Side-chain replacements in a nanobody directed at an Aspergillus fumigatus RING-finger protein

The target was a putative RING-finger domain protein from Aspergillus fumigatus.

Target sequence: MFTATPKRRLEHLDEAAPVKSLQQWQASWCSEESPLLSKDDPLTCTICLEEVLTPQPVHCLGCRHVLHCWCLEKWFLRFHNTCPVCHRTICSDETVDIV

Starting nanobody, numbered sequentially along the chain: EVQLVESGGGLVQPGGSLRLSCAASGRTDDLYFMAWFRQAPGQEREFVAGIYIIGGFTLYADSVRGRFTNSRDNSKNTLYLQMNSLRAEDTAVYYCAAAEFGGFDNPTYPSSMDYWGQGTLVTVSS

This is the structural model for those sequences.
Amino acid sequence: MFTATPKRRLEHLDEAAPVKSLQQWQASWCSEESPLLSKDDPLTCTICLEEVLTPQPVHCLGCRHVLHCWCLEKWFLRFHNTCPVCHRTICSDETVDIV
Amino acid sequence: EVQLVESGGGLVQPGGSLRLSCAASGRTDDLYFMAWFRQAPGQEREFVAGIYIIGGFTLYADSVRGRFTNSRDNSKNTLYLQMNSLRAEDTAVYYCAAAEFGGFDNPTYPSSMDYWGQGTLVTVSS
Repeated sequence: MFTATPKRRLEHLDEAAPVKSLQQWQASWCSEESPLLSKDDPLTCTICLEEVLTPQPVHCLGCRHVLHCWCLEKWFLRFHNTCPVCHRTICSDETVDIV
Repeated sequence: EVQLVESGGGLVQPGGSLRLSCAASGRTDDLYFMAWFRQAPGQEREFVAGIYIIGGFTLYADSVRGRFTNSRDNSKNTLYLQMNSLRAEDTAVYYCAAAEFGGFDNPTYPSSMDYWGQGTLVTVSS
């Protein structure tokens, strides 16, 4: 069994959920509002419990939950392959563990 | 270890341009983030611009957005800062910095960086 390096794991994370600013990512939602997010609510990172500000980088998760890029990466590198909010798998294939 | 060497600093008039370079050498495969910080006399180091090595996402301080462009030459491990529309307030020593995998904190803080260059002076004066 091969264990992926931190670099390789983050490469897979970036492939599955590219990094954008929150502002850039929210702009792509203008015609497709997610039922999981409210336009009027502050977005709080569940990992650090601080607000995610619009210029800050986030991974564009398929579930559209918002966490600071660095917070999610730390979470992901502790061998969690799921969104901390909804528990949906982030990297859907098992190549994330292959070196 | 990683060594960072800046170049391209100098004297320029307001409205002018400069391009800074940062050459990274050593064990650069462990780098996660590279950035420019600057420090004016009597001030703390402040973030200017940065880039995630994976994916290439770039960050900018509000004070430089639209005027400075950060980029990286992947084949040469070289980080560039193109500085346009320079103002007197941009006068500072500019430092290249880099962070390794493992310290996943807000990369705009100097404390998040593992390696620092010696700095290159940029003076914007008429």

All structures and binding effects described here were predicted by computation, not measured in the laboratory.

(1) Applied to the starting binder, replacing Asp105 with Tyr and Asn106 with Val in CDR3 was predicted to be highly detrimental to binding. Asp105 had formed a salt bridge with target Lys74, and Asn106 had rested against target Trp70; the new side chains only grazed this surface. Binder Tyr52 and Phe104 also lost contacts, suggesting a disturbance beyond the replaced pair. The starting design remained the template, the best design so far, from which each mutant was made and against which it was judged.

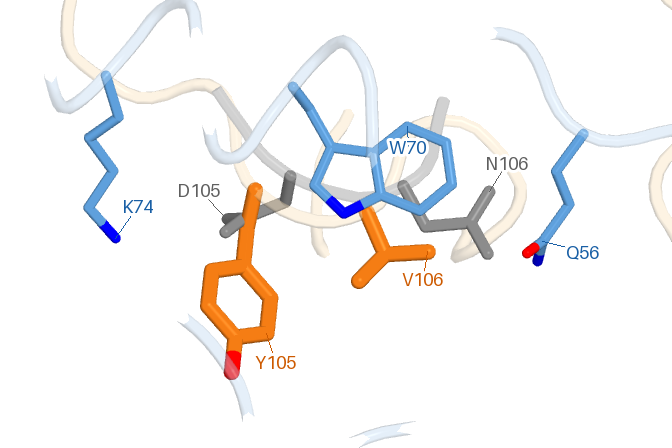
Asp105 to Tyr and Asn106 to Val near target Trp70 and Lys74, with old side chains in gray, new ones in orange and target residues in blue. Only one of the repeated predictions is pictured each time, with dashes for its possible hydrogen bonds; the text counts only contacts that most of the models share.

(2) With Phe101 changed to Leu and Phe104 to Asn in CDR3, the predicted grip on the target neither tightened nor loosened. Leu101 retained target Lys7 but no longer reached Leu10. Asn104 exchanged the ring's contacts with target Leu10, Glu73, Lys74 and Leu77 for a hydrogen bond to Glu73. Neither aromatic ring appeared indispensable, although the new bond may have offset some lost packing. The template was unchanged.

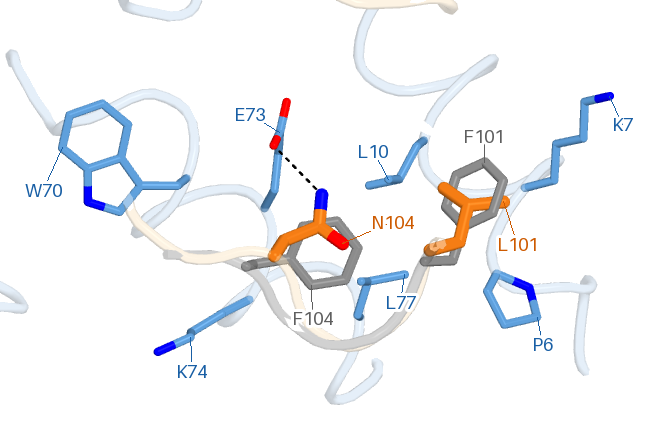
Phe101 to Leu and Phe104 to Asn beside target Lys7, Leu10, Glu73, Lys74 and Leu77.

(3) For the mutant combining Tyr32 to Trp in CDR1 with Phe101 to Tyr, affinity was estimated to be close to that of the template. Trp32 preserved the hydrogen bond to target Glu73, but lay against Trp70 instead of Leu10 and Glu73. Tyr101 kept target Lys7 and Leu10 and added Pro6. Both positions thus seemed to accept another aromatic residue, but the pair was not carried forward.

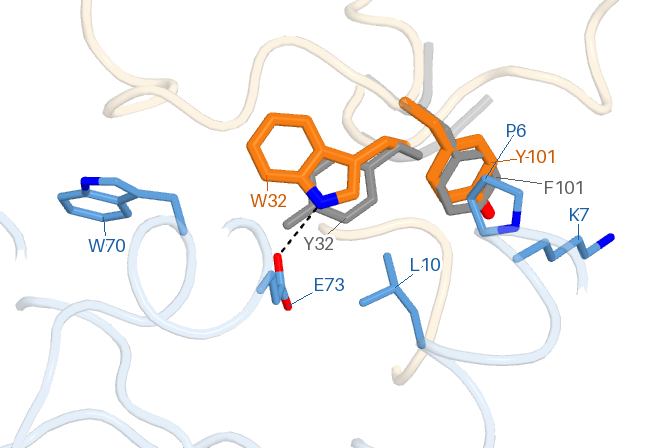
Tyr32 to Trp and Phe101 to Tyr among target Pro6, Lys7, Leu10, Trp70 and Glu73.

(4) On replacing Tyr52 with Val in CDR2 and Asp105 with Pro, predicted affinity decreased. Tyr52 had lain against target Pro57 and Cys69, whereas the short valine only brushed Glu73. Pro105 could not form the salt bridge to target Lys74, and binder Tyr32 and Phe104 lost packing as well. Insufficient reach at 52 or a constrained backbone at 105 could have been responsible. The mutant was discarded.

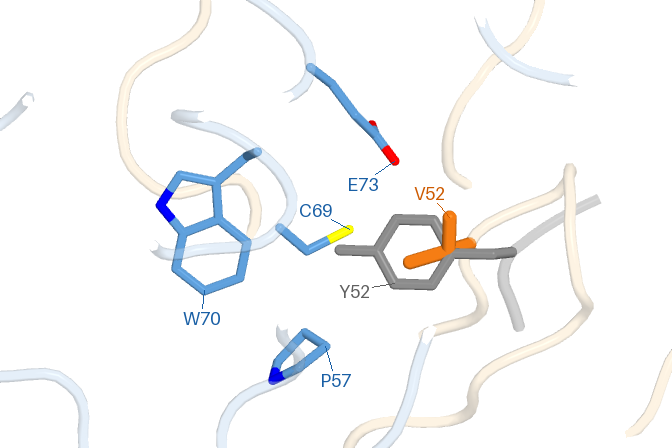
Tyr52 to Val near target Pro57, Cys69 and Glu73.

(5) Changing Ile54 to His in CDR2 together with Phe101 to Gln was predicted to be detrimental to binding. Ile54 had fitted against target Lys7, Leu10, Glu11 and Asp14; histidine kept Leu10 and made hydrogen bonds to Asp14 and Glu73. Gln101 exchanged target Lys7 and Leu10 for Pro6. The new polar bonds, which must compete with water, probably failed to repay the nonpolar packing lost along this helix. The template was retained.

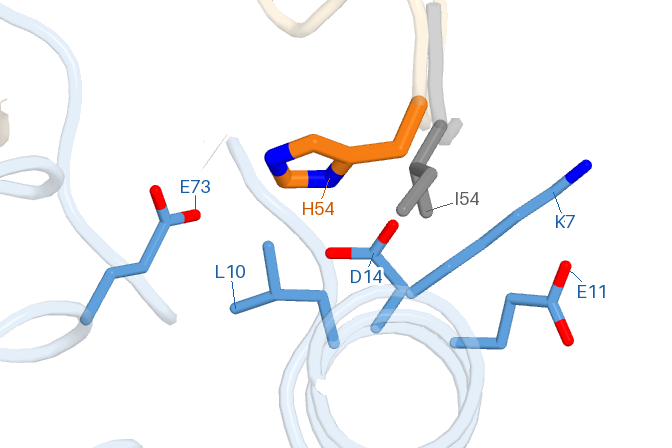
Ile54 to His beside target Lys7, Leu10, Glu11, Asp14 and Glu73.

(6) The modelled grip of the Phe104 to Leu, Asp105 to Ser mutant was about as firm as the template's. Leu104 held target Glu73 and Lys74 but gave up Leu10 and Leu77, while binder Phe101 gained Pro6. Ser105 lost the salt bridge to target Lys74 and scarcely met Trp70. The bridge therefore appeared dispensable in this setting, so its loss alone was unlikely to explain mutants 1 and 4. Neither replacement was kept.

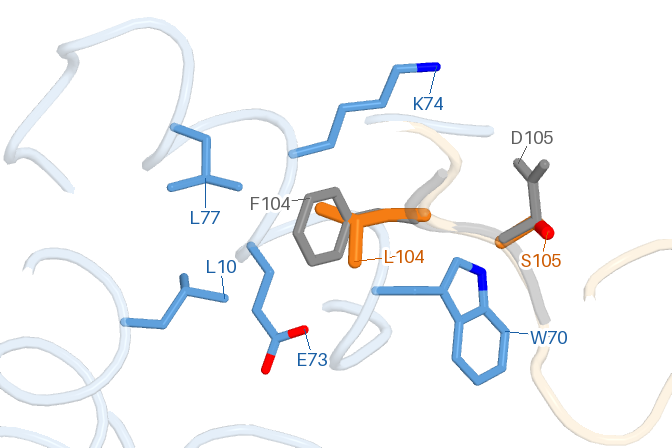
Phe104 to Leu and Asp105 to Ser near target Trp70, Glu73, Lys74 and Leu77.

(7) When Ile54 to Tyr accompanied Phe104 to Leu, affinity was estimated to be lower than that of the template. Tyr54 contacted target Lys7 and Glu11 but lost Leu10 and Asp14. Leu104 again met target Glu73 and Lys74, now with a backbone hydrogen bond to Lys74. Since Leu104 had been tolerated in mutant 6, the likelier cause was a ring too bulky for the site at 54. The template stood.

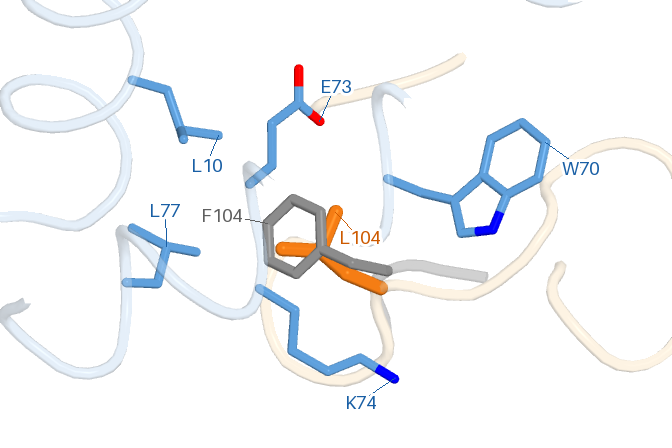
Phe104 to Leu beside target Leu10, Glu73, Lys74 and Leu77.

(8) With Thr108 changed to Asp and Tyr109 to Arg in CDR3, predicted affinity was maintained. Neither position made a lasting contact with the target before or after, although binder Phe101 picked up target Pro6. The new charges presumably remained in solvent, where they would matter little. They were not carried forward.

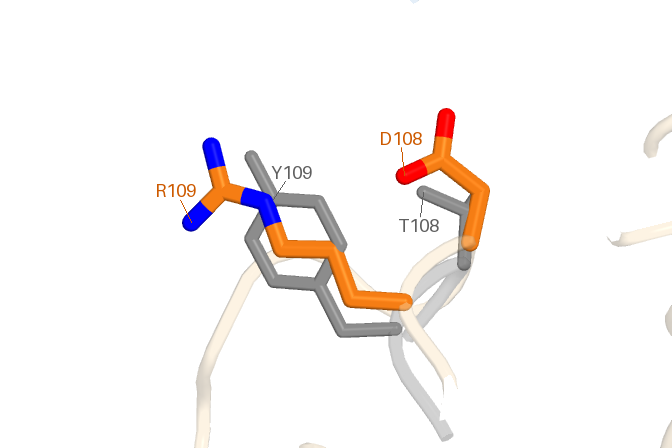
Thr108 to Asp and Tyr109 to Arg, with no target residue close enough to be drawn.

(9) Replacing Asn106 with Lys and Pro107 with Phe was predicted to be severely detrimental to binding. Both original residues had leaned on target Trp70, but the mutant could not be placed reliably on the target, so its contacts could not be read. Proline may have held CDR3 in a shape suited to the tryptophan, though the lysine could equally have been at fault. The template was unchanged.

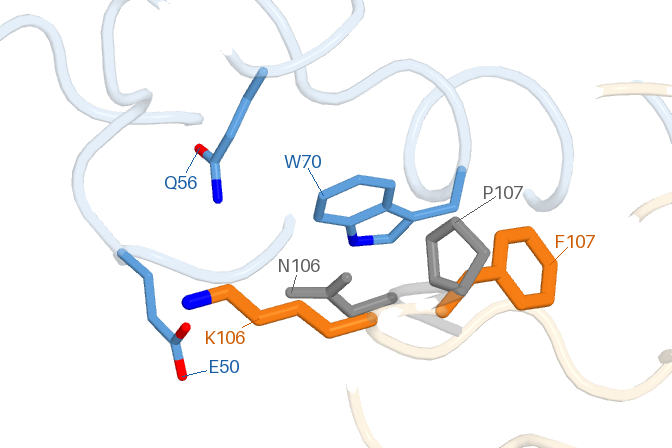
Asn106 to Lys and Pro107 to Phe near target Glu50, Gln56 and Trp70.

(10) With Tyr52 changed to Leu and Ala99 to Val in CDR3, the predicted grip tightened. Leu52 released target Cys69 but kept Pro57, which the shorter valine of mutant 4 had lost. Position 99 had no persistent target contact in either form, and binder Phe101 gained target Pro6. Leucine may have suited the nonpolar proline ring, or Val99 may have supported the loop; their effects were not separated. This mutant became the template.

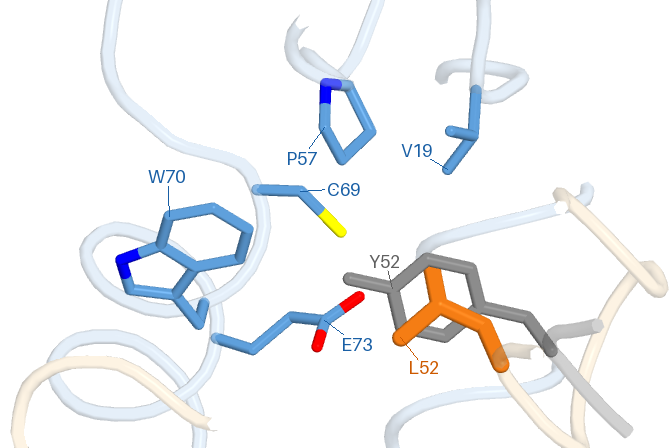
Tyr52 to Leu beside target Val19, Pro57 and Cys69.

(11) For the Ile54 to Val, Phe101 to Tyr mutant, affinity was estimated to be higher than that of the template. Val54 kept target Leu10 and Glu11 while withdrawing from Lys7 and Asp14. Tyr101 covered target Pro6, Lys7 and Leu10, just as phenylalanine had. No added contact explained the gain, although a compact, branched residue at 54 may have sat more easily against the helix. Both replacements entered the template.

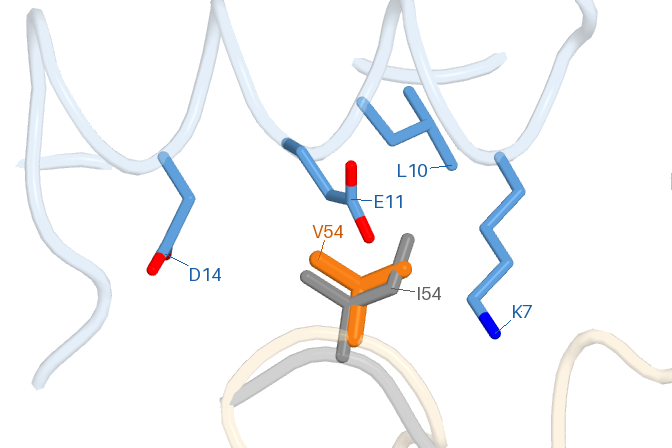
Ile54 to Val against target Lys7, Leu10, Glu11 and Asp14.

(12) After Asp29 in CDR1 was changed to Gln and Asn106 to Val, computed affinity was maintained. Gln29 made glancing contact with target Lys7, where aspartate had made nothing lasting. Val106 rested on target Trp70 as asparagine had, and binder Phe104 also reached that ring. The tolerance of Val106 here pointed to Tyr105, or the combination, as the problem in mutant 1. The template was retained.

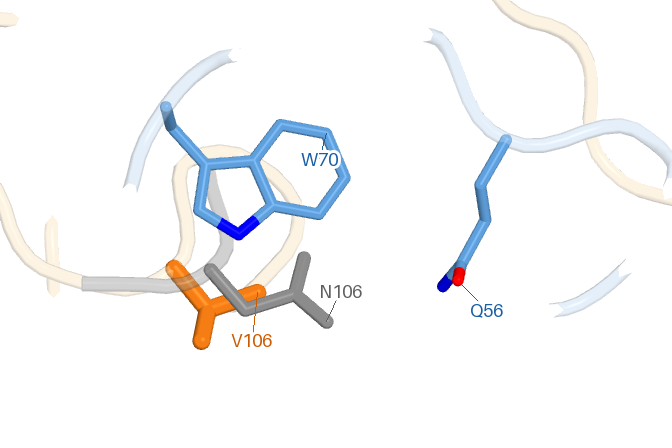
Asn106 to Val near target Gln56 and Trp70.

(13) Applied to this template, Phe104 to Asp with Asn106 to Trp was predicted to be neutral for binding. Asp104 gave up packing against target Lys74 and Leu77, making a backbone hydrogen bond to Lys74 instead. Trp106 kept target Trp70 and spread onto Cys48, Glu50 and His68. A gain at one position may have balanced a loss at the other, or both may have mattered little. The pair was not adopted.

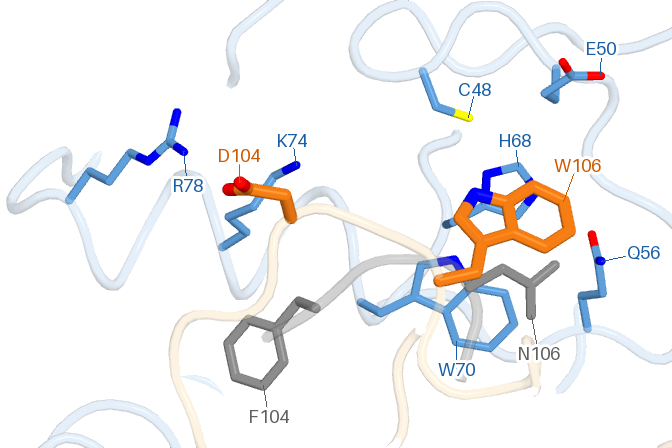
Phe104 to Asp and Asn106 to Trp among target Cys48, Glu50, His68, Trp70 and Lys74.

(14) When Val54 was returned to Ile and Asn106 changed to Tyr, the modelled grip loosened. Ile54 regained target Lys7 and Asp14, and Tyr106 added target Glu50 to Trp70, so a broader interface was not a better one. The result agreed with a preference for valine at 54, but a penalty from Tyr106 could not be excluded. The template stood.

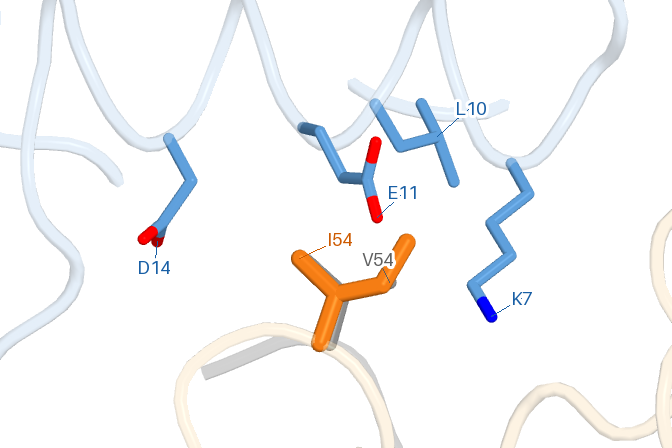
Val54 to Ile against target Lys7, Leu10, Glu11 and Asp14.

(15) For the mutant pairing Leu59 to Arg in CDR2 with Phe104 to Tyr, affinity was estimated to be far below that of the template. Leu59 had contacted target Pro57 and Trp70, whereas arginine only skimmed Pro57. Tyr104 lay on target Trp70 instead of Lys74 and Leu77. Because position 104 had accepted quite different residues, the charge introduced beside a nonpolar patch at 59 was the more plausible cause. The mutant was discarded.

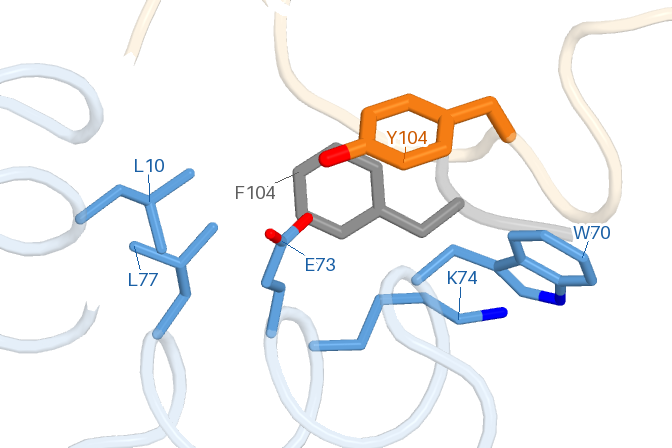
Phe104 to Tyr near target Trp70, Glu73, Lys74 and Leu77.

(16) On replacing Phe57 with Leu and Leu59 with Lys in CDR2, predicted affinity decreased sharply. Binder Phe57 had spanned target Val19, Lys20, Ser21 and Pro57, with Leu59 alongside. No dependable binding arrangement emerged for the mutant. A positive charge at 59 had again accompanied a large loss, though removal of the broad ring from the target's strands may also have contributed. The template was unchanged.

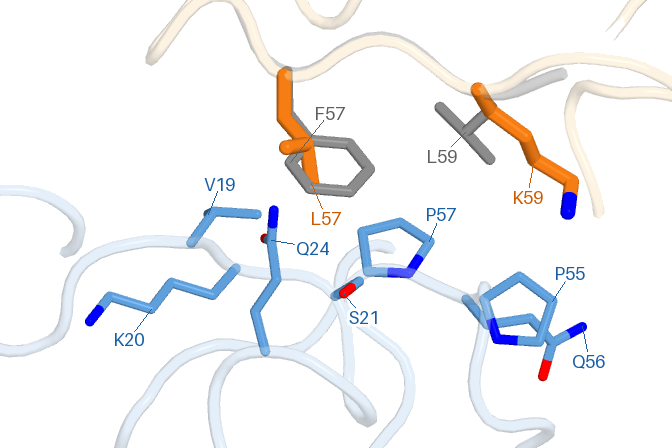
Phe57 to Leu and Leu59 to Lys near target Val19, Lys20, Ser21 and Pro57.

(17) Changing Phe33 to Ser in CDR1 and Glu100 to Gly in CDR3 was predicted to be beneficial for binding. Neither position held a stable target contact before or after. Elsewhere, binder Phe104 gained target Trp70 while Leu59 lost it. These shifts did not clearly explain the improvement; the smaller residues may have let the loops settle more favorably. This mutant became the template.

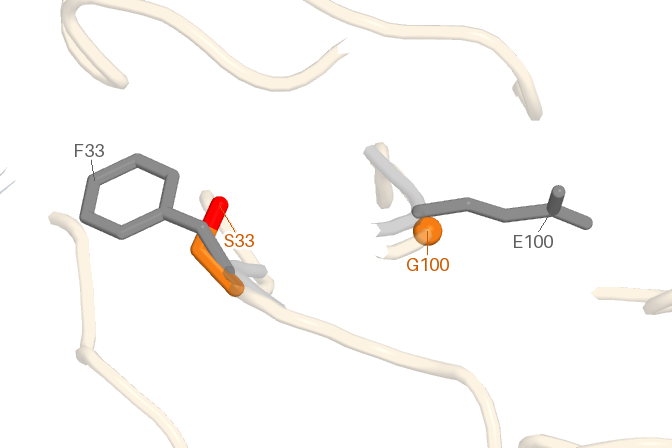
Phe33 to Ser and Glu100 to Gly, with no target residue within drawing distance.

(18) With Asp105 changed to Trp and Asn106 to Ser, the predicted grip loosened. Trp105 lay against target Lys74 in place of the salt bridge, Ser106 stayed on target Trp70, and binder Leu59 regained Trp70. Together with the earlier Tyr, Pro and Ser replacements, this suggested that position 105 disfavored bulky or rigid residues, although Ser106 was not tested alone. The template was retained.

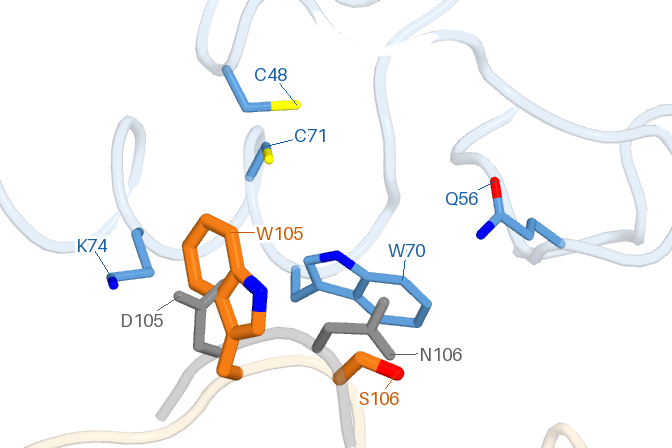
Asp105 to Trp and Asn106 to Ser near target Trp70 and Lys74.

(19) For the mutant carrying Leu31 to Ile in CDR1 and Pro110 to Ala in CDR3, affinity was estimated to be close to that of the template. Both positions stayed free of sustained target contact, and binder Val54 extended to target Asp14 without evident benefit. These modest changes outside the contact surface were not kept.

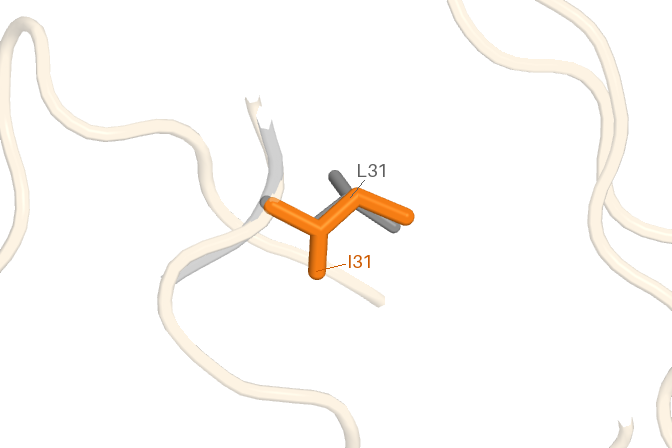
Leu31 to Ile, with no target residue near enough to be shown.

The best design overall was mutant 17, which carried Phe33 to Ser, Tyr52 to Leu, Ile54 to Val, Ala99 to Val, Glu100 to Gly and Phe101 to Tyr. It was predicted to bind far better than the starting nanobody, and its interface was modelled with confidence.

Final sequence: EVQLVESGGGLVQPGGSLRLSCAASGRTDDLYSMAWFRQAPGQEREFVAGILIVGGFTLYADSVRGRFTNSRDNSKNTLYLQMNSLRAEDTAVYYCAAVGYGGFDNPTYPSSMDYWGQGTLVTVSS

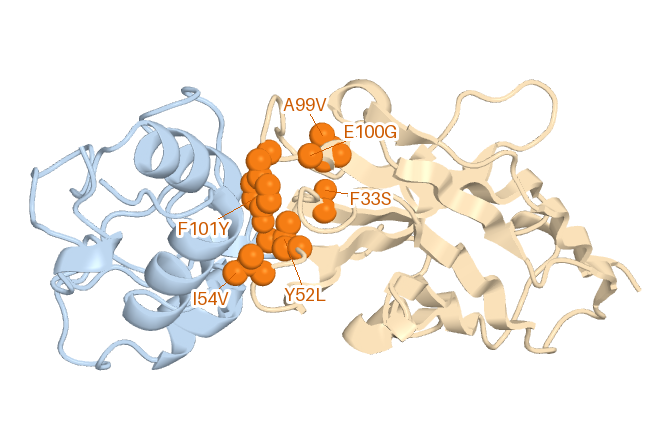
The whole final complex, with the target in pale blue, the binder in pale orange and side chains that differ from the start as orange spheres.

The predictions favored a largely nonpolar CDR2: Leu52 and Leu59 against target Pro57, Phe57 across target Val19 to Ser21 and Pro57, and a compact Val54 against target Leu10 and Glu11. They also favored an aromatic residue at binder 101 over target Pro6, Lys7 and Leu10, and one at 32 able to donate a hydrogen bond to target Glu73. In CDR3, Asn106 and Pro107 rested on target Trp70 and Asp105 paired with target Lys74, although serine was tolerated at 105. Phe104 covered target Trp70, Glu73, Lys74 and Leu77, yet positions 104 and 106 each accepted varied side chains. Outside the contact surface, Ser33, Val99 and Gly100 accompanied predicted gains.

The changes to avoid, on these predictions, were a positive charge at binder 59, a ring at 54, a bulky or rigid residue at 105, and Lys106 combined with Phe107. Because every mutant carried paired replacements, these preferences remained inferences, but well-fitted nonpolar side chains generally appeared to serve this target better than extra bulk or added polar bonds.